The target is an ASCH domain-containing protein from Actinomycetes, and the chain shown may be one domain of it.

Target sequence: MELGSPGEMRAELNGLVLAGTKRATAGLFSDYEEDGEAIEQPGEVMVLVDDDLAEVGRIVITGFEVVPFDQVTDEFARSEGEGFADHAAWAVAHRRFWESYGLVITGETLISCTSFRLANG

The binder is a nanobody, a single antibody domain that makes most of its contacts through three loops, CDR1, CDR2 and CDR3.

Starting binder sequence: EVQLVESGGGLVQPGGSLRLSCAASGRTFSTYNMAWFRQAPGQEREFVAGITWRSGRTLYADSVRGRFTNSRDNSKNTLYLQMNSLRAEDTAVYYCAAGGRLSLRGGALLFSAEYWGQGTLVTVSS

Modelled complex:
């Protein structure tokens, strides 16, 4: 699993996961369809990687849900561990991010909500 | 195997236009996500535009959105970048890339480049 842009952002997001603060990540469901990537399955062990694709940790997938943008919950927003207090804060940041690449985000845009925990070894 | 060759770079005045081409060799072009990156002197290589193979969805860096148009012609195995309203900050070597992933998951653009071209120089100067 690759989080954030390589460099400072990736190190920061990886650090939040390793600290147990970040327990989820959001994406566009269309990215799975575009890239042909497999949907994460509950119980799946995934490797968290650095800029060189070297292992820095392991996570266990605890859930995967696809929900409309407007239905991403406050609880999920907080579980991302990136400082979002509620859906509104989550939505502002994520709409800004995706629209900065020229995408159109609506309340019905399908969001992949992936939940996880650190693997205990 | 895919080989990528960029062309169409050159010197242009601010406000001008250029069209870059990336000719791909190899029979798997139509199943690759394609992207343009650029690198100015003293800067890191940066994403410019991407296009997915499955639906043709396009992504753009915020700095070029509205000015550049990325497109692909699978019958000619060619990727295009139409660059309009060029500015001095667009001066860079432009690289074509092909990869299996073009994703915004994890809070950033992720592009798993498998093949890179050699680059074509674009200079925007009066």
């Amino acid at each position: 699993m690759e989080l954030g842009s390589p460099g400072e952002m990736r190190a920061e997001l990886n650090g939040l996961v390793l600290a147990g603060t970040k327990r989820a990540t959001a994406g566009l469901f269309s990215d799975y369809e575009e890239d042909g990537e497999a949907i994460e399955q509950p119980g799946e062990v995934m490797v968290l990687v650095d800029d060189d694709l070297a292992e820095v940790g392991r996570i266990v997938i605890t859930g995967f849900e696809v929900v409309p943008f407007d239905q991403v919950t406050d609880e999920f927003a907080r579980s991302e561990g990136e400082g979002f207090a509620d859906h509104a804060a989550w939505a502002v940041a994520h709409r800004r991010f995706w629209e900065s690449y020229g995408l159109v985000i609506t309340g019905e845009t399908l969001i992949s909500c992936t939940s996880f925990r650190l693997a205990n070894g | 195997e895919v080989q990528l060759v960029e062309s169409g770079g050159g010197l242009v005045q601010p406000g001008g236009s250029l069209r870059l081409s990336c000719a791909a060799s190899g029979r798997t072009f139509s199943t690759y996500n394609m992207a343009w990156f650029r690198q100015a002197p003293g800067q890191e290589r940066e994403f410019v535009a991407g296009i997915t193979w499955r639906s043709g969805r396009t992504l753009y860096a915020d700095s070029v959105r509205g000015r550049f148009t990325n497109s692909r012609d699978n019958s000619k195995n060619t990727l295009y970048l139409q660059m309009n309203s060029l500015r001095a900050e667009d001066t860079a070597v432009y690289y074509c890339a092909a990869g299996g992933r073009l994703s915004l998951r994890g809070g950033a653009l992720l592009f798993s480049a498998e093949y890179w071209g050699q680059g074509t120089l674009v200079t925007v100067s009066s």

Residues are numbered sequentially along each chain, not by an antibody scheme. The site on the target has two characters. One side is strongly acidic: D31, E33, E34 and D35 lie on a helix, with E37 and E40 in the loop after it. The other is greasier and rich in aromatics, with F84, H94, F97, W98 and Y101. The flexible N-terminal stretch, E2 to S5, runs alongside. In the starting binder, R57, R101 and R105 form salt bridges with the acidic side, while L104 sits against F97, W98 and Y101.

All the structures and effects described here are computed predictions, judged at the modelled interface, not measurements. Each variant is compared with the working design, the best one so far, which at first is the starting binder.

Q: Take R54S in CDR2 together with S103E in CDR3. Can you tell me whether this pair improves or worsens binding to the target?

A: It is predicted to worsen it, and by a lot. In the working design, the R54 side chain hydrogen-bonds to the backbone of target E33 and lies against E34, while S103 rests on D31. In the variant, neither new residue is placed reliably, so there are no new contacts to read. A likely reason is charge: one mutation removes a positive charge and the other adds a negative one, both facing an acidic surface. The working design stays as it is.

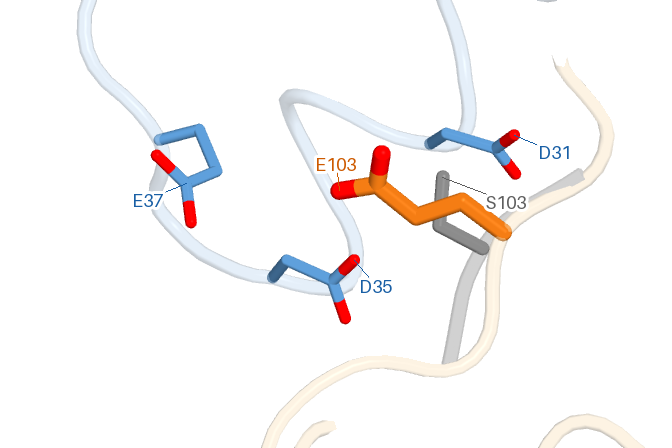
Close-up of S103E, with the old side chain in gray, the new one in orange and target residues D31, D35 and E37 in blue. Each close-up shows one of several predicted models, with close polar atoms joined by dashes; the text goes by what most predictions agree on, which may be fewer bonds.

Q: Now two CDR3 mutations, L104V and G106S. Is the interaction with the target likely to be reinforced by them?

A: No, it is likely undermined, with a large predicted loss. L104 nestles against target F97, W98 and Y101, and its backbone hydrogen-bonds to D31. G106 pairs backbone to backbone with G4. The model can't settle either replacement. Valine is smaller than leucine, so it may fill the space beside the aromatics less well, though G106S could matter as much. Neither mutation is kept.

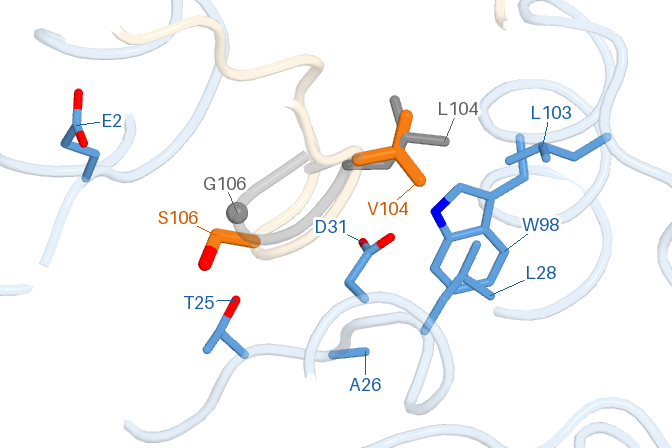
Close-up of L104V and G106S, with target residues E2, T25, A26, L28, D31, W98 and L103.

Q: Rate G106Q plus G107Y, neighbors in CDR3, as a modification to the binder's binding.

A: Harmful, most likely, by a clear margin. Yet the contacts look richer. Q106 keeps the backbone pairing with target G4 and adds contact with L3. G107 has only slight contact with the target, whereas Y107 hydrogen-bonds to H94, lies against H94 and F97, and pairs with the backbone of S5. L104 also gains a backbone hydrogen bond to W98, and only A108's contact with S5 disappears. The contacts don't explain this result. The working design is unchanged.

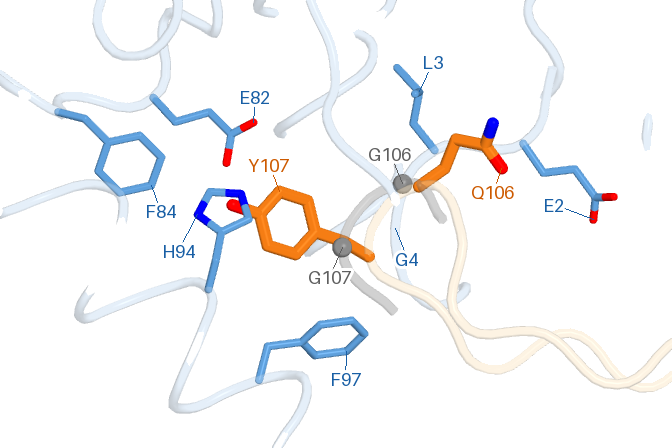
Close-up of G107Y and G106Q, with target residues E2, L3, G4, E82, F84, H94 and F97.

Q: Position 107 comes up again, as G107F, joined by W53K in CDR2. Is this variant a weaker or stronger partner for the target?

A: Stronger, it appears, by a clear predicted margin. W53 has no lasting contact with the target, and K53 only comes near E34 and D35. F107 does much more, settling among target E82, F84, A93, H94 and F97. Elsewhere contacts are traded: the backbones of R54 and L104 gain hydrogen bonds to E34 and W98, while R57 loses its contact with E34. The phenyl ring probably suits this aromatic patch, but the two mutations aren't tested apart. Both carry forward into the working design.

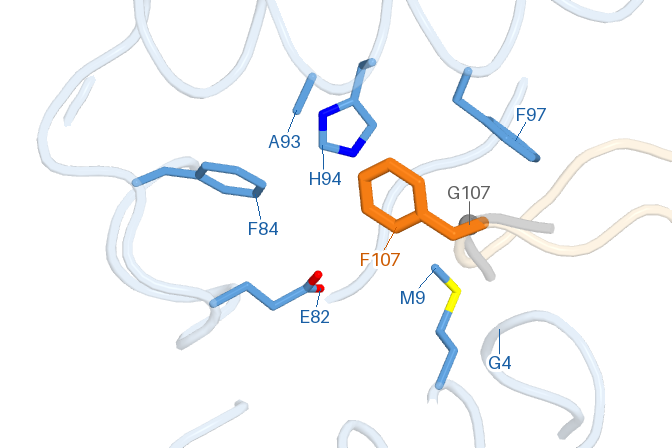
Close-up of G107F, with target residues G4, M9, E82, F84, A93, H94 and F97.

Q: Four CDR3 mutations come together: L102R, L104W, G106L and L110R. Is this variant a poorer binder of the target than the working design?

A: Yes, a much poorer binder, by prediction. The working design has L102's backbone hydrogen-bonded to target D35, L104's backbone to D31 and W98, and G106's backbone to G4 and A26. L104 also rests against F97, W98, Y101 and L103, and L110 against E2. None of the four new residues is modelled dependably. Tryptophan may be too bulky for the space leucine fills, but with four changes the blame can't be divided. None is adopted.

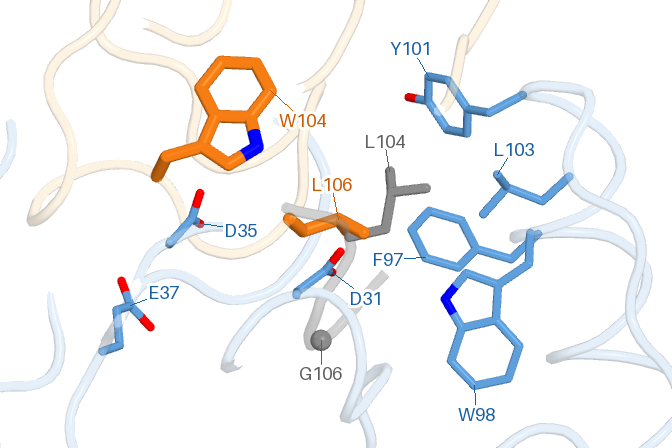
Close-up of L104W and G106L, the variant laid onto the earlier design's pose, with target residues D31, D35, E37, F97, W98, Y101 and L103.

Q: Next, R54W and L59N in CDR2 with G106A and F107P in CDR3. Can you tell me whether they improve or worsen binding to the target?

A: They are expected to worsen it severely. R54 holds the backbones of E33 and E34 and lies along E34, L59 touches L103, G106 pairs with G4 and A26, and F107 fills the aromatic patch. All four replacements lack a trustworthy position. F107P trades an aromatic ring for a smaller, non-aromatic one, which probably costs contact there, though the other three may contribute. The working design stands.

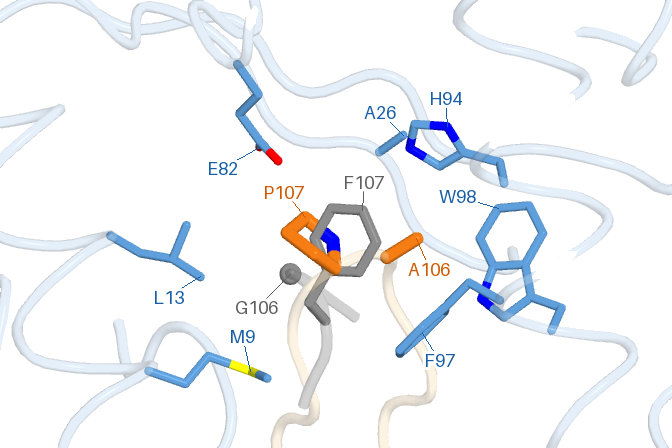
Close-up of F107P and G106A, with target residues M9, L13, A26, E82, H94, F97 and W98.

Q: Consider K53R in CDR2 with L104P, L109P and L110K in CDR3. Is the interaction with the target likely to be reinforced?

A: No, likely undermined, and heavily. K53 is only near E34 and D35, and arginine would keep its positive charge. The leucines do more: L104 sits among F97, W98, Y101 and L103, L109 touches Y101, and L110 touches E2. The variant's new residues can't be placed with confidence. Proline is smaller than leucine, so two of them probably leave less contact with the aromatics. All four mutations are dropped.

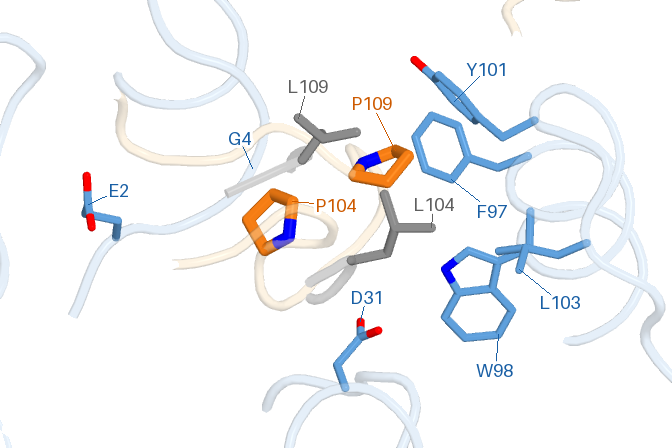
Close-up of L104P and L109P, with target residues E2, G4, D31, F97, W98, Y101 and L103.

Q: Rate the CDR3 pair L102F and L104F as a modification to the binder's binding.

A: Harmful, most likely, and strongly so. This time the new contacts can be read. F104 still lies against F97, W98, Y101 and L103, and even reaches L28. However, its backbone hydrogen bonds to D31 and W98 are gone, as is L102's to D35, and F102 has only slight contact with D31 and D35. The lost hydrogen bonds probably outweigh the extra aromatic contact. The working design keeps both leucines.

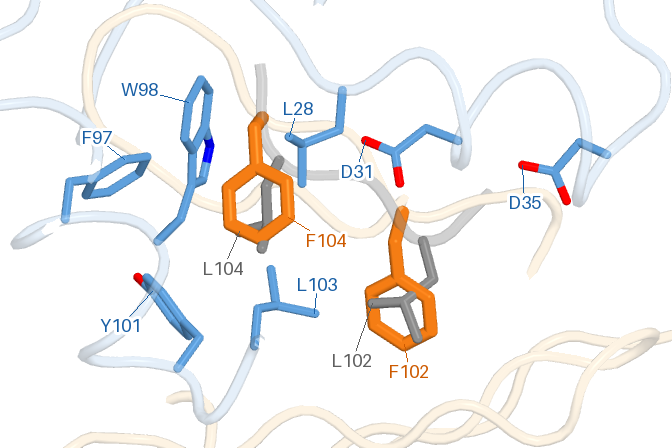
Close-up of L104F and L102F, with target residues L28, D31, D35, F97, W98, Y101 and L103.

Q: Further along CDR3 come A108G and L109P. Is this variant a weaker or stronger partner for the target?

A: Much weaker, it appears from the predictions. A108 rests on target G4 and L109 on Y101, and neither replacement has a reliable pose. Both new side chains are smaller, so lost contact is a plausible cause, but the pair can't be separated. Neither change is kept.

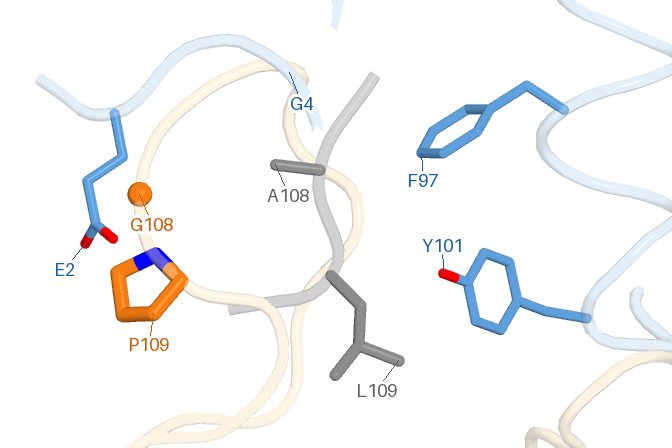
Close-up of A108G and L109P, the variant laid onto the earlier design's pose, with target residues E2, G4, F97 and Y101.

Q: All three loops change with N33Q in CDR1, S55H in CDR2, and G106I and F107S in CDR3. Is this variant a poorer binder of the target than the working design?

A: Yes, far poorer, as modelled. N33 hydrogen-bonds to target D35, S55 to E34 through both side chain and backbone, and G106 to G4 and A26 through its backbone, while F107 fills the aromatic patch. The replacements are too uncertain to show what takes over. Serine is small and polar, so F107S probably gives up much of the contact with that patch, but it is one of four suspects. The working design remains.

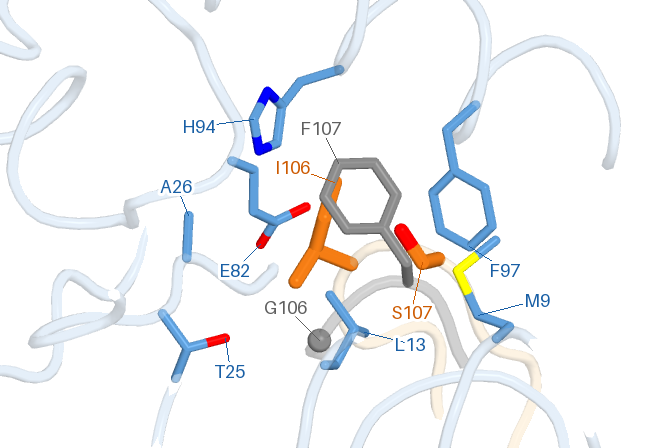
Close-up of F107S and G106I, with target residues M9, L13, T25, A26, E82, H94 and F97.

Q: Try S55G in CDR2 with G100L, L104D and L110I in CDR3. Can you tell me whether this improves or worsens binding to the target?

A: It is predicted to worsen it greatly. S55's hydrogen bonds to E34, L104's place among the aromatics and L110's contact with E2 are all put at risk; G100 merely comes near D35. No new residue is positioned convincingly. L104D probably hurts by putting a negative charge near target D31, though its share of the loss is unknown. Nothing is carried forward.

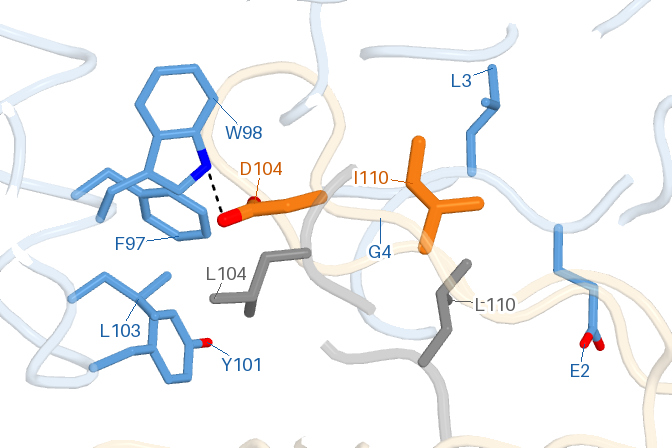
Close-up of L104D and L110I, with target residues E2, L3, G4, F97, W98, Y101 and L103.

Q: R101K and F107G both fall in CDR3. Is the interaction with the target likely to be reinforced by them?

A: No, likely undermined, by a clear margin. K101 keeps the salt bridge with target E37. G107, by contrast, only grazes G4, M9 and F97, where F107 had broad contact with E82, F84, A93, H94 and F97. The backbone hydrogen bonds from L102 to D35 and from L104 to W98 also vanish. Losing the phenyl ring is the likelier cause, though R101K isn't ruled out. The working design keeps R101 and F107.

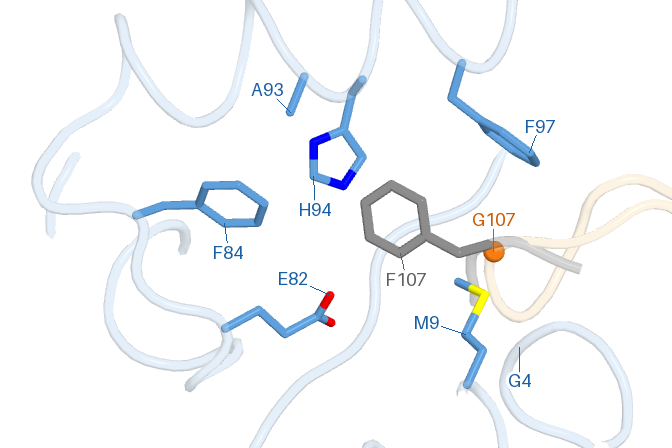
Close-up of F107G, with target residues G4, M9, E82, F84, A93, H94 and F97.

Q: Rate the combination of N33H in CDR1, R54K in CDR2, and R101K and A108G in CDR3 as a modification to the binder's binding.

A: Harmful, most likely, by a clear margin. H33 keeps the hydrogen bond to D35 and adds contact with E34. K54 still touches E34 but loses its side-chain hydrogen bonds to the backbones of E33 and E34. K101 keeps its salt bridge with E37, G108 has little contact left with G4, and L102's backbone loses D35. The smaller G108 may be part of the cause, but the four aren't separated. None is adopted.

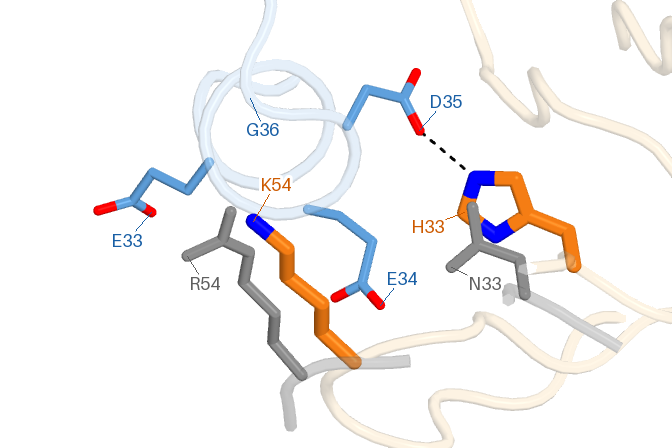
Close-up of R54K and N33H, with target residues E33, E34, D35 and G36.

Q: N33H and R54K return, now with G100S and S112D in CDR3. Is this variant a weaker or stronger partner for the target?

A: Stronger, it appears, by a clear predicted margin. H33 again holds D35 and touches E34. K54 this time keeps its side-chain hydrogen bond to the backbone of E33, along with its backbone bond to E34. S100 is only near D35, as G100 was, and D112 brings a negative charge close to E2, which should not help by itself. The contacts don't show clearly where the gain comes from. All four mutations join the working design.

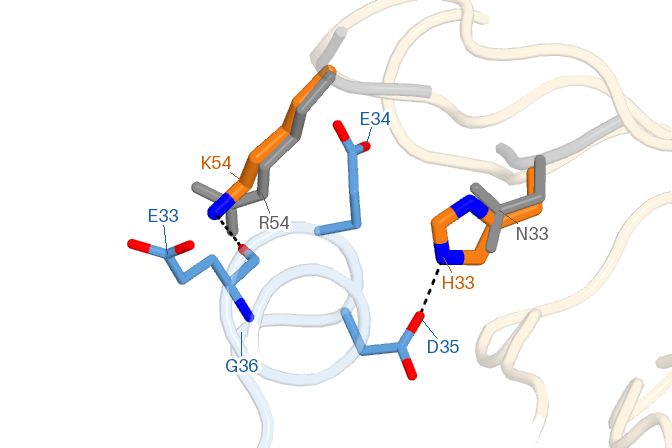
Close-up of R54K and N33H, with target residues E33, E34, D35 and G36.

Q: Two more in CDR3, G106R and L110I. Is this variant a poorer binder of the target than the working design?

A: Yes, a much poorer binder, by prediction. That is surprising on contacts alone: R106 keeps the backbone pairing with G4 and A26, forms a salt bridge with E40, and touches M1, L3 and T25. Against that, I110 has less contact with E2 than L110 had, K53 loses D35, and D62 loses S100. These small losses don't explain so large a drop. The working design is unchanged.

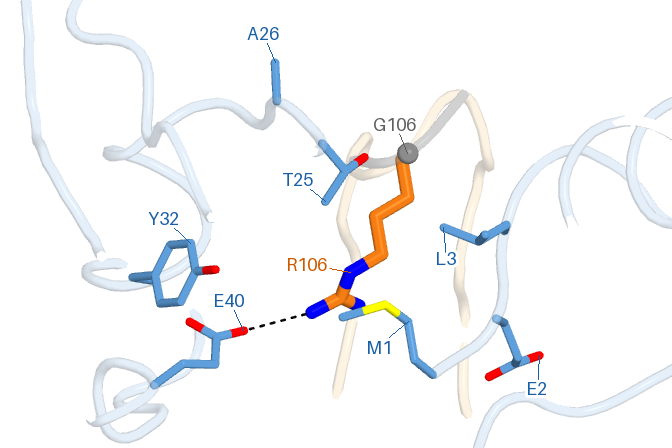
Close-up of G106R, with target residues M1, E2, L3, T25, A26, Y32 and E40.

Q: Last, L102N and R105N in CDR3. Can you tell me whether they improve or worsen binding to the target?

A: They are predicted to worsen it badly. L102's backbone hydrogen-bonds to D35, while R105 hydrogen-bonds to Y32, lies against it, and forms salt bridges with E37 and E40. The new residues have no dependable placement. Asparagine is uncharged and can't replace those salt bridges, which probably matters, though L102N changes too. Neither is kept.

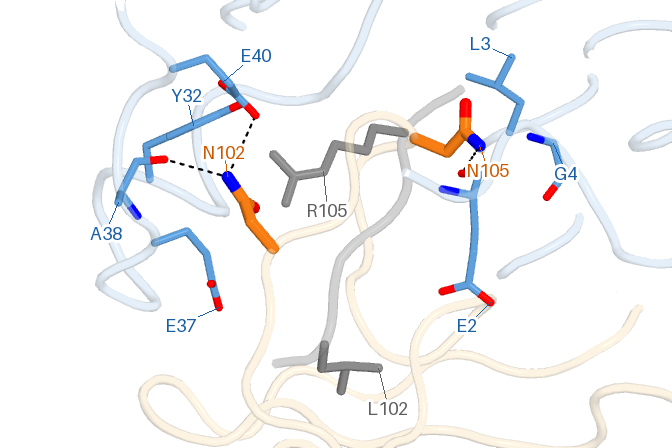
Close-up of R105N and L102N, with target residues E2, L3, G4, Y32, E37, A38 and E40.

The best design overall is therefore the variant that added N33H, R54K, G100S and S112D to the earlier W53K and G107F. It is predicted to be far better than the starting binder, and its modelled interface is confident.

Final binder sequence: EVQLVESGGGLVQPGGSLRLSCAASGRTFSTYHMAWFRQAPGQEREFVAGITKKSGRTLYADSVRGRFTNSRDNSKNTLYLQMNSLRAEDTAVYYCAAGSRLSLRGFALLFDAEYWGQGTLVTVSS

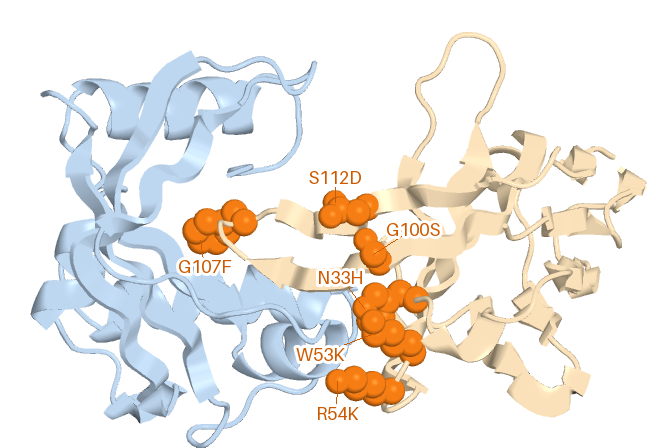
The whole final complex, target in pale blue and binder in pale orange, with the side chains that differ from the start shown as orange spheres.

So what does this target want from a binder? Facing its acidic side, the predictions favor positive charge: R57 and R105 hold salt bridges in the final model, and K54 grips the E33–E34 stretch. Lysine at 54 appears in both a better and a worse variant, so it is workable rather than proven superior to arginine. Serine or tryptophan there appears only in losing combinations. H33 has the same mixed record.

Facing the aromatic side, the predictions favor leucine at 104. Valine, tryptophan, proline, phenylalanine and aspartate all appear in much worse variants, though never alone. Phenylalanine is favored at 107, where glycine, serine and proline come with losses; tyrosine also does, but only beside G106Q. Glycine looks safest at 106, since every replacement tried accompanies a loss, even when its backbone pairing survives.

What to avoid is added negative charge near the acidic helix, smaller or polar side chains in place of those filling the aromatic patch, and changes that cost CDR3 its backbone hydrogen bonds. Extra contacts alone are no guarantee: two variants gained them and were still predicted to be worse.